Student: The target is ribonuclease P protein component 4 from Methanothrix: MERLFSLAAKEYETHPERSNRYVQIALKISARTRVRMPRQLKSFVCKSCGCYLSASGRRVRLREGILVTTCSSCGKQMRRPYG

The starting design is a 94-residue minibinder: HNYFYELEMILRKAEEEFRKELAKELPGHPKPAERGFRVFKLRAGELAMDNKLKLNYYEEKGKEKEMKKVVKKFEKQLKELRKELLRQVLRLVQ

Predicted starting complex, target first:
Amino acid sequence: MERLFSLAAKEYETHPERSNRYVQIALKISARTRVRMPRQLKSFVCKSCGCYLSASGRRVRLREGILVTTCSSCGKQMRRPYG
Amino acid sequence: HNYFYELEMILRKAEEEFRKELAKELPGHPKPAERGFRVFKLRAGELAMDNKLKLNYYEEKGKEKEMKKVVKKFEKQLKELRKELLRQVLRLVQ
């Protein structure tokens, strides 16, 4: 499962469609084998469209106590508390 | 040469440097400084994980030059994160 995310991370800047496919394969393997995806890797998956979420595009709004991640594939902003 | 170890050392150095920077810039504001440091650790850890995934790929392919680039980019990303978080912490105390 981590190897698919290594491919996704490497390919993202030049071939984002391949990165998204790798993550979607990892999701299918997790569901089929019922092996939970590690929490650290889950944060790299868009819950709306199943695409790869780069860590470099995440923003923190310190005053509001939230982390904002914008999916570059579907454009959705995911807001979550970090505290 | 162990680029994973180098990446971890860069992370630890950046955490220490930011903690010192917050103490220097916010001597009378320990709670905002602690919040800023906690957020830095979270975000720096996410960036470290992203870059470790890239190191895994390039190490498997034997591409040492690309591994060096990953480490250099990580260092730059941490510097940018420090600037952004310091700016936000300073706004909290105004």
């Amino acid at each position: 499962m981590e190897r698919l995310f290594s491919l996704a991370a490497k390919e993202y800047e030049t071939h984002p469609e391949r990165s998204n496919r790798y993550v979607q394969i990892a999701l299918k393997i997790s569901a089929r084998t019922r092996v939970r995806m590690p929490r650290q890797l889950k944060s790299f998956v868009c819950k709306s469209c199943g695409c790869y979420l780069s860590a470099s595009g995440r923003r923190v709004r310190l005053r509001e106590g939230i982390l904002v991640t914008t999916c570059s594939s579907c454009g959705k902003q995911m807001r979550r508390p970090y505290g | 040469h162990n680029y994973f170890y180098e990446l971890e050392m860069i992370l630890r150095k950046a955490e220490e440097e930011f903690r010192k920077e917050l103490a220097k810039e916010l001597p009378g504001h320990p709670k905002p400084a602690e919040r800023g440091f906690r957020v830095f650790k979270l975000r720096a850890g996410e960036l470290a994980m992203d870059n470790k995934l890239k190191l895994n790929y390039y190490e498997e392919k034997g591409k040492e030059k690309e591994m060096k680039k990953v480490v250099k980019k990580f260092e730059k990303q941490l510097k940018e994160l420090r600037k952004e978080l310091l700016r936000q912490v300073l706004r909290l105390v105004q």

Where do they meet?

Tutor: All structures and binding effects here are computed, not measured. The binder's second helix runs across the site. One end meets target Val60, Leu62 and Tyr82, the middle faces Phe44, the Tyr52 to Arg58 loop region and Arg80, and the other end lies along the target helix bearing Arg3 to Glu13. The binder's third helix adds contacts, chiefly around target Leu62 and Arg63.

Student: What is the expected effect of L92Y on binding?

Tutor: It is expected to diminish binding. Binder Leu92, on the third helix, rests against target Leu62 and Arg63, whereas tyrosine keeps only Arg63. The larger, flat ring probably fits less well beside Leu62. The starting design remains the incumbent, the best so far.

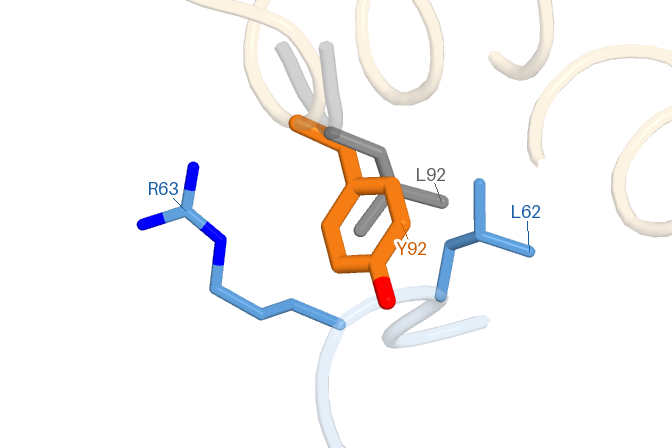
L92Y beside target Leu62 and Arg63, with the old side chain gray, the new one orange and target residues blue. These views use one predicted model apiece and draw its polar contacts as dashes; the discussion ignores those that don't recur across predictions.

Student: Should L42M go into the affinity-maturation round?

Tutor: No, it is predicted to undermine binding. On the second helix, binder Leu42 touches target Tyr82, while methionine meets Leu67 instead. Binder Arg35 also shifts its packing from target Leu62 to Tyr82, so the flexible replacement may unsettle its neighbours.

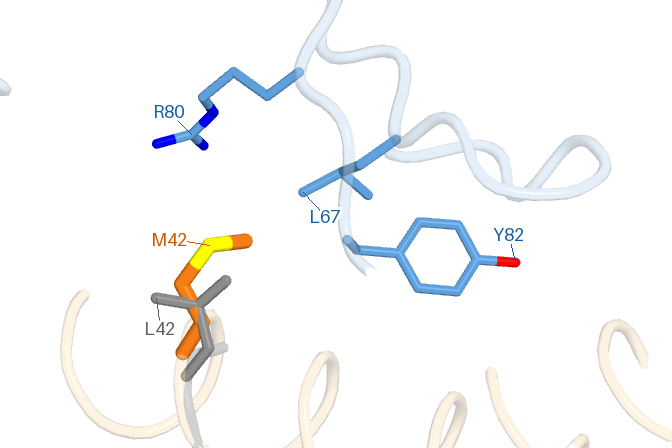
L42M with target Leu67, Arg80 and Tyr82.

Student: With L47V, L85S and L92M, would the complex be more or less stable?

Tutor: Less stable, by prediction. Binder Leu47 covers target Ala55 and Ser56, but the shorter valine reaches only Ala55. Ser85 gives up a marginal touch on target Val60, and Met92 holds neither Leu62 nor Arg63. Thinner packing is a plausible cause, though no single replacement can be blamed.

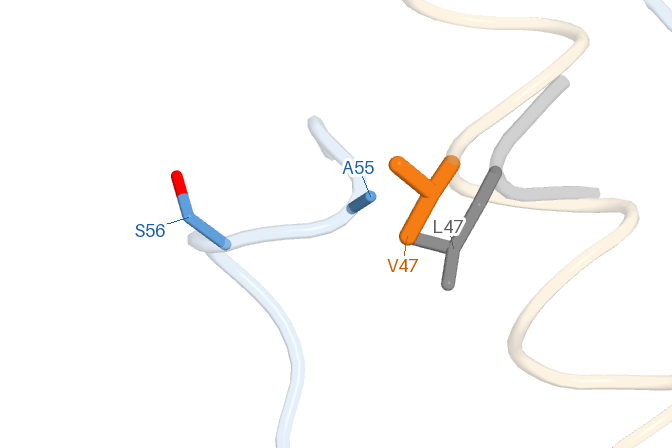
L47V with target Ala55 and Ser56.

Student: What effect should I expect from M49W?

Tutor: It is expected to diminish binding greatly. Binder Met49, midway along the second helix, lies against target Phe44. With tryptophan, the binder cannot be placed reliably on the target. Perhaps the rigid double ring is too bulky for a space that accommodates a flexible chain.

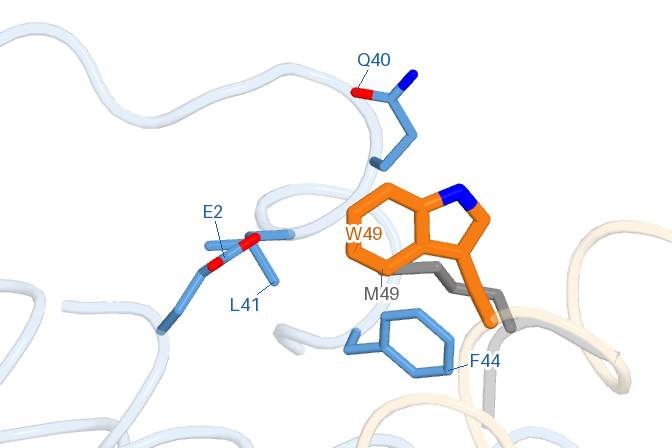
M49W with target Glu2, Gln40, Leu41 and Phe44.

Student: Should D50E go into affinity maturation?

Tutor: Yes, it is predicted to boost binding, and this variant becomes the incumbent. Binder Asp50 sits against target Phe44 and Ala55, hydrogen bonding to Tyr52, Ser54 and the Ala55 backbone. Glutamate preserves all this, packs against Ser54, and adds bonds to the side chain and backbone of Ser56. Its extra methylene probably lets the carboxylate settle further into the loop's hydrogen bond donors.

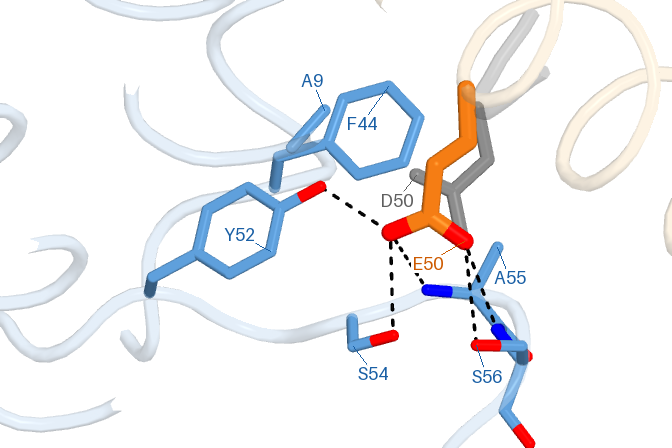
D50E with target Phe44, Tyr52, Ser54, Ala55 and Ser56.

Student: Would Y3F, L53M and K83E make the complex more or less stable?

Tutor: More stable in the model, so all three join D50E in the incumbent. Binder Leu53 touches target Glu2, Phe5, Ser6, Ala9 and Leu41. Methionine keeps Phe5, Ala9 and a backbone hydrogen bond to Ser6, and trades the other packing for Phe44. A pliable, sulfur-containing chain may suit those aromatic rings. Binder positions 3 and 83 have no consistent target contact before or after, but the credit belongs to the set.

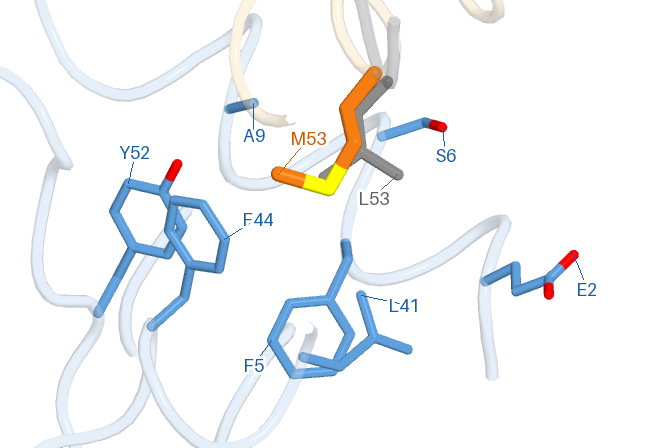
L53M with target Phe5, Ser6, Ala9, Leu41 and Phe44.

Student: What is the expected effect of E50K?

Tutor: It is expected to diminish binding severely. Binder Glu50 accepts hydrogen bonds from the target loop, and with lysine no dependable arrangement of the complex emerges. Lysine reverses the charge and its side chain can only donate hydrogen bonds, which likely conflicts with a site that accommodates both acids.

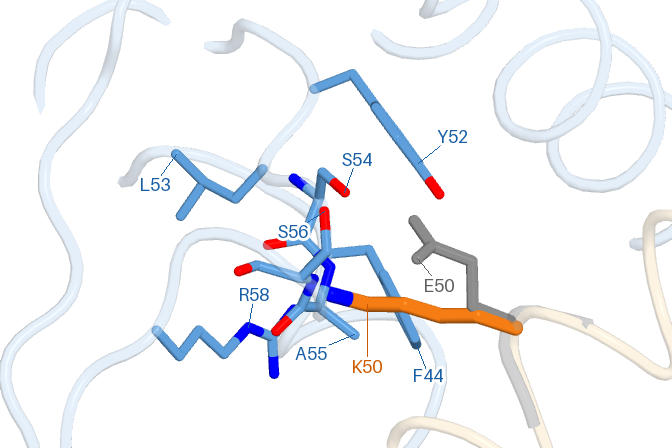
E50K laid onto the earlier design's pose, with target Phe44, Tyr52, Ser54, Ser56 and Arg58.

Student: Does L85M belong in the maturation round?

Tutor: It is optional, as predicted binding is about unchanged. In the incumbent, third-helix Leu85 has no lasting target contact, while methionine reaches target Leu62. However, binder Arg43 loses its bonds to the target backbone, so gains and losses may cancel. The incumbent keeps leucine.

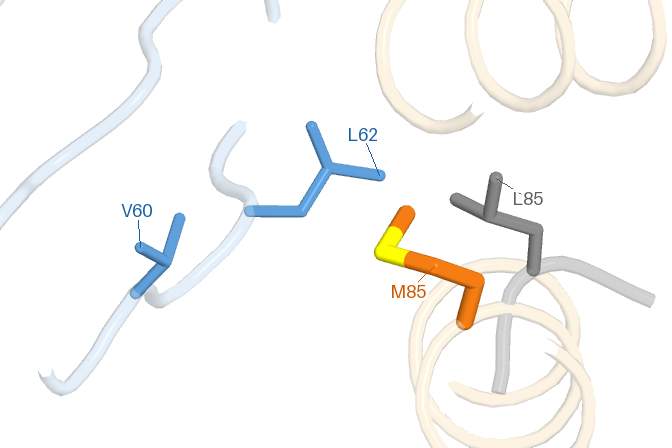
L85M with target Val60 and Leu62.

Student: Would the complex be more or less stable with R35K, M53I and Y58F?

Tutor: It is predicted to be far less stable. Binder Arg35 lies against target Leu62 and bonds to its backbone, whereas lysine just rests on Tyr82. Ile53 touches target Ser6 but abandons Phe5, Ala9 and Phe44. Phe58 meets target Lys10 as tyrosine does. The losses at 35 and 53 look the likelier causes, though neither is isolated.

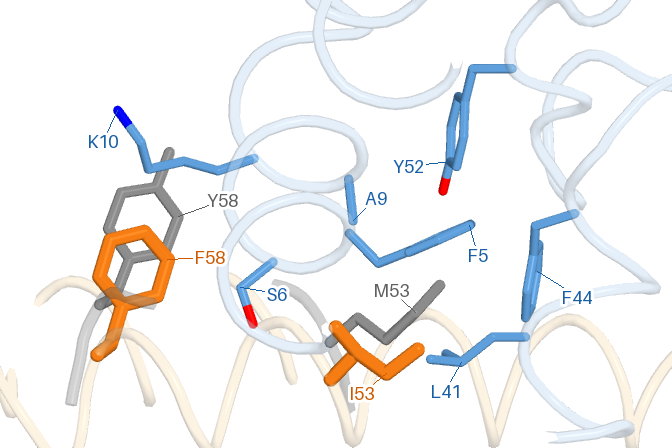
M53I and Y58F with target Phe5, Ser6, Ala9, Lys10 and Phe44.

Student: What effect is expected from L42E, K61R and E84D?

Tutor: They are expected to have essentially no effect, and the incumbent stays. Binder Leu42 only grazes target Tyr82 here. Glu42 forms a salt bridge with target Arg80, but binder Glu46 loses its own bridge to that residue, suggesting an exchange of partners. Binder position 61 still lacks a regular target contact, and Asp84 newly brushes target Val60.

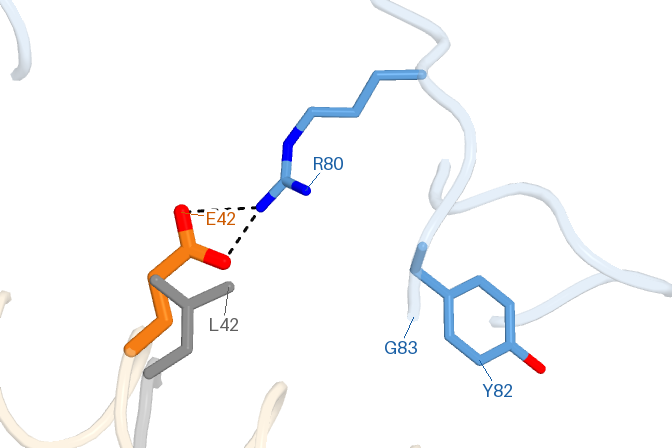
L42E with target Arg80, Tyr82 and Gly83.

Student: Should R43Q go into the maturation round?

Tutor: No, in the model it undermines binding. Binder Arg43 lies against target Arg58 and Val60 and hydrogen bonds to the backbones of Ala55 and Arg58. Glutamine retains only the Val60 contact. Arginine's reach and donor groups apparently outweigh the cost of sitting near another positive charge.

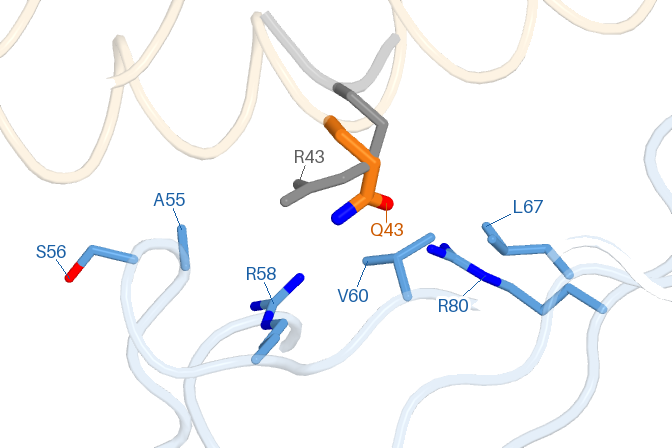
R43Q with target Ala55, Ser56, Arg58 and Val60.

Student: If R43G, M53I and Y58L went in, how stable would the complex be?

Tutor: Much less stable, by prediction. The binder's placement is too uncertain to describe new contacts. Glycine removes the Arg43 side chain that grips the target loop and tends to destabilize helices. The other replacements alter residues facing target Phe5, Phe44 and Lys10. Any of them could contribute.

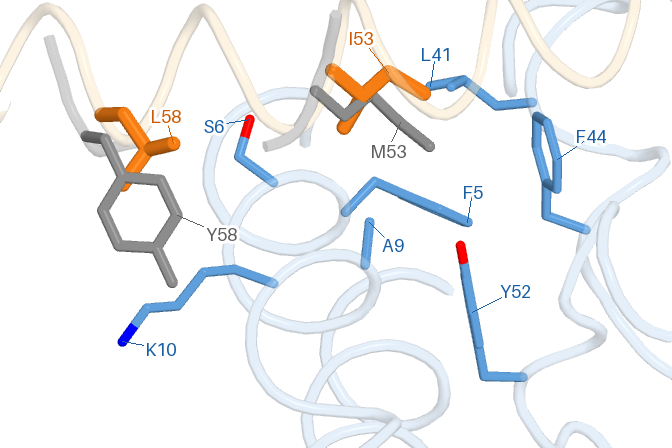
M53I and Y58L with target Phe5, Ala9, Lys10 and Phe44.

Student: What is the expected effect of Y57V, Q88R and R91Q?

Tutor: Binding is expected to stay about the same, so they are not carried forward. Binder Val57 touches target Ser6, Leu7 and Lys10 just as tyrosine does, suggesting the ring is dispensable. Arg88 keeps glutamine's bond to the target Val60 backbone and its packing against Leu62, but loses the Leu62 backbone bond. Gln91 gives up a backbone bond to target Arg63.

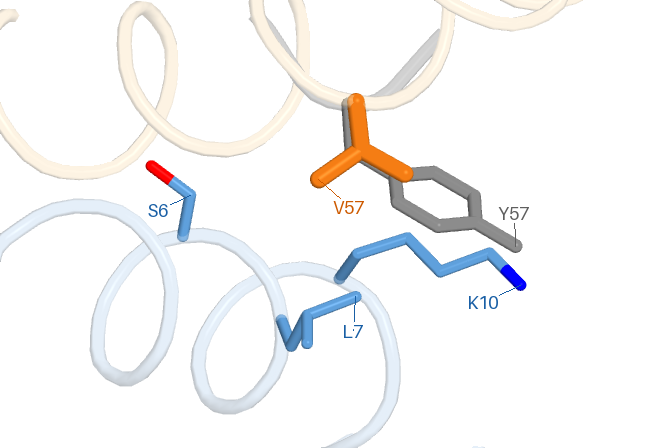
Y57V with target Ser6, Leu7 and Lys10.

Student: Should R43W, E60W and L92N enter affinity maturation?

Tutor: No, they are predicted to undermine binding badly. Binder Trp43 touches target Val60 without arginine's backbone bonds. Trp60 leans on target Arg3 where glutamate forms a salt bridge. Asn92 scarcely reaches target Leu62 and leaves Arg63. Separate parts of the interface change together, so the blame cannot be divided.

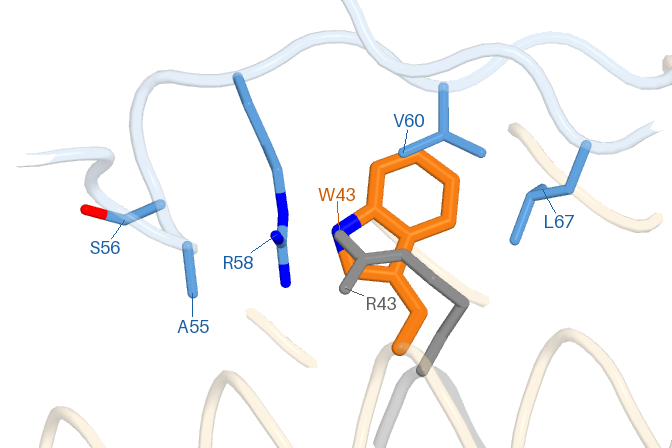
R43W with target Ala55, Ser56, Arg58 and Val60.

Student: With L42E alone, would the complex be more or less stable?

Tutor: Less stable, as modelled. Binder Glu42 again exchanges a faint touch on target Tyr82 for a bridge to Arg80, at the expense of binder Glu46, and binder Arg43 loses its bond to the target Arg58 backbone. The neighbouring acids may compete. K61R and E84D may offset that cost in the combined variant, though the contacts do not show how.

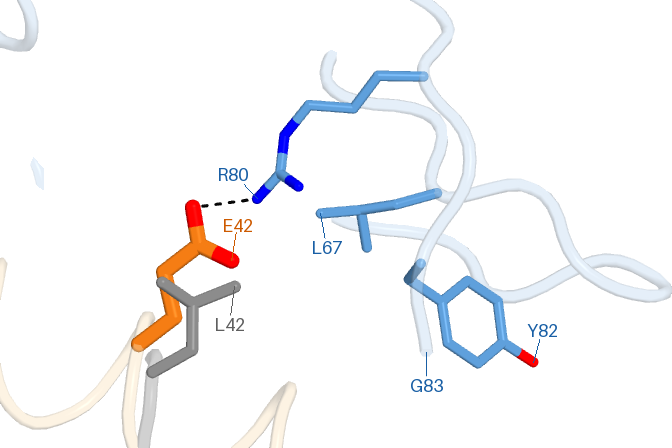
L42E with target Leu67, Arg80, Tyr82 and Gly83.

Student: What should I expect from E60L?

Tutor: It is expected to diminish binding. Binder Glu60, late in the second helix, forms a salt bridge with target Arg3, while leucine hardly makes contact. Losing the charge pair is the likely reason, consistent with the variant containing E60W.

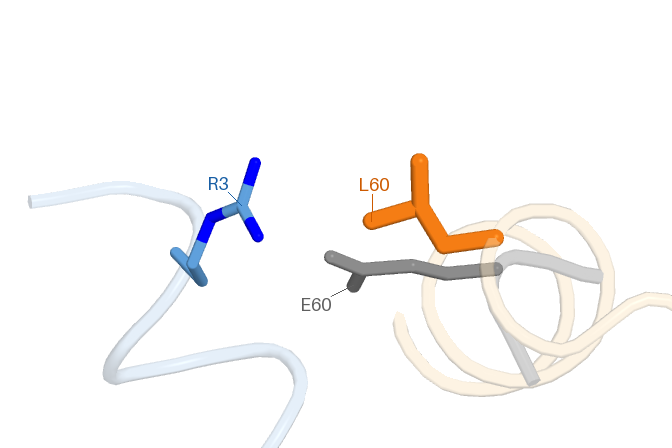
E60L with target Arg3.

Student: Should E66S go into the maturation round?

Tutor: No, it is predicted to undermine binding. Binder position 66, on the third helix, has no persistent target contact with either side chain, so the contacts do not explain this result.

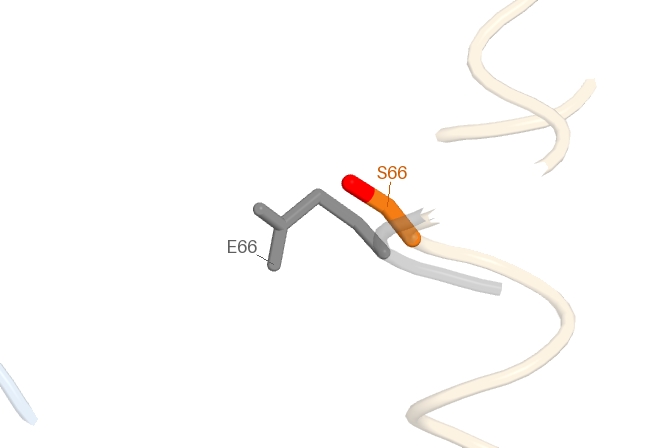
E66S, with no target residue near enough to be drawn.

Student: Which design is best overall?

Tutor: The incumbent carrying Y3F, D50E, L53M and K83E, which is predicted to be far better than the start and has a confidently modelled interface: HNFFYELEMILRKAEEEFRKELAKELPGHPKPAERGFRVFKLRAGELAMENKMKLNYYEEKGKEKEMKKVVKKFEKQLKELREELLRQVLRLVQ

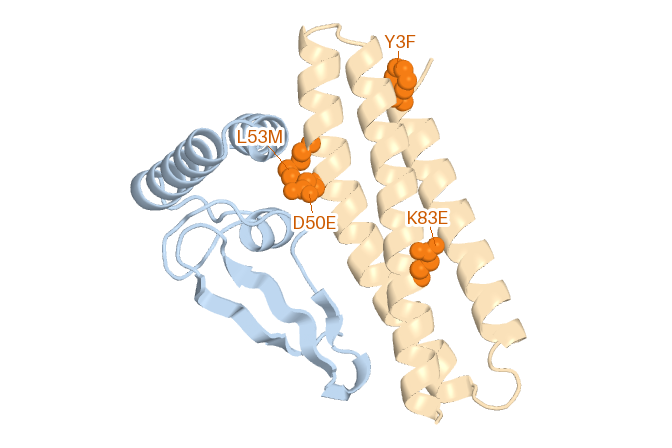
The whole final complex, with the target pale blue, the binder pale orange and side chains that differ from the start as orange spheres.

Student: What does this target want from a binder?

Tutor: The predictions favor a helix that complements the target's Tyr52 to Arg58 region. That means an acid at binder position 50, preferably glutamate, to accept hydrogen bonds, and arginine at 43 to donate them to the backbone. Nearby, they favor methionine at 49 against target Phe44 and at 53 against Phe5, Ala9 and Phe44, although the evidence for 53 comes only from combined replacements.

Further out, they favor leucine at binder positions 42 and 92, and Glu60 paired with target Arg3. The best design also retains binder Arg35 at target Leu62, Leu47 over Ala55 and Ser56, and Glu46 bridging Arg58 and Arg80, though none is varied alone. Binder positions 57, 88 and 91 appear more tolerant.

The predictions argue against lysine at binder position 50, tryptophan at 49, giving up arginine at 43, and the combinations containing isoleucine at 53. They also caution against adding a salt bridge that merely takes another residue's partner.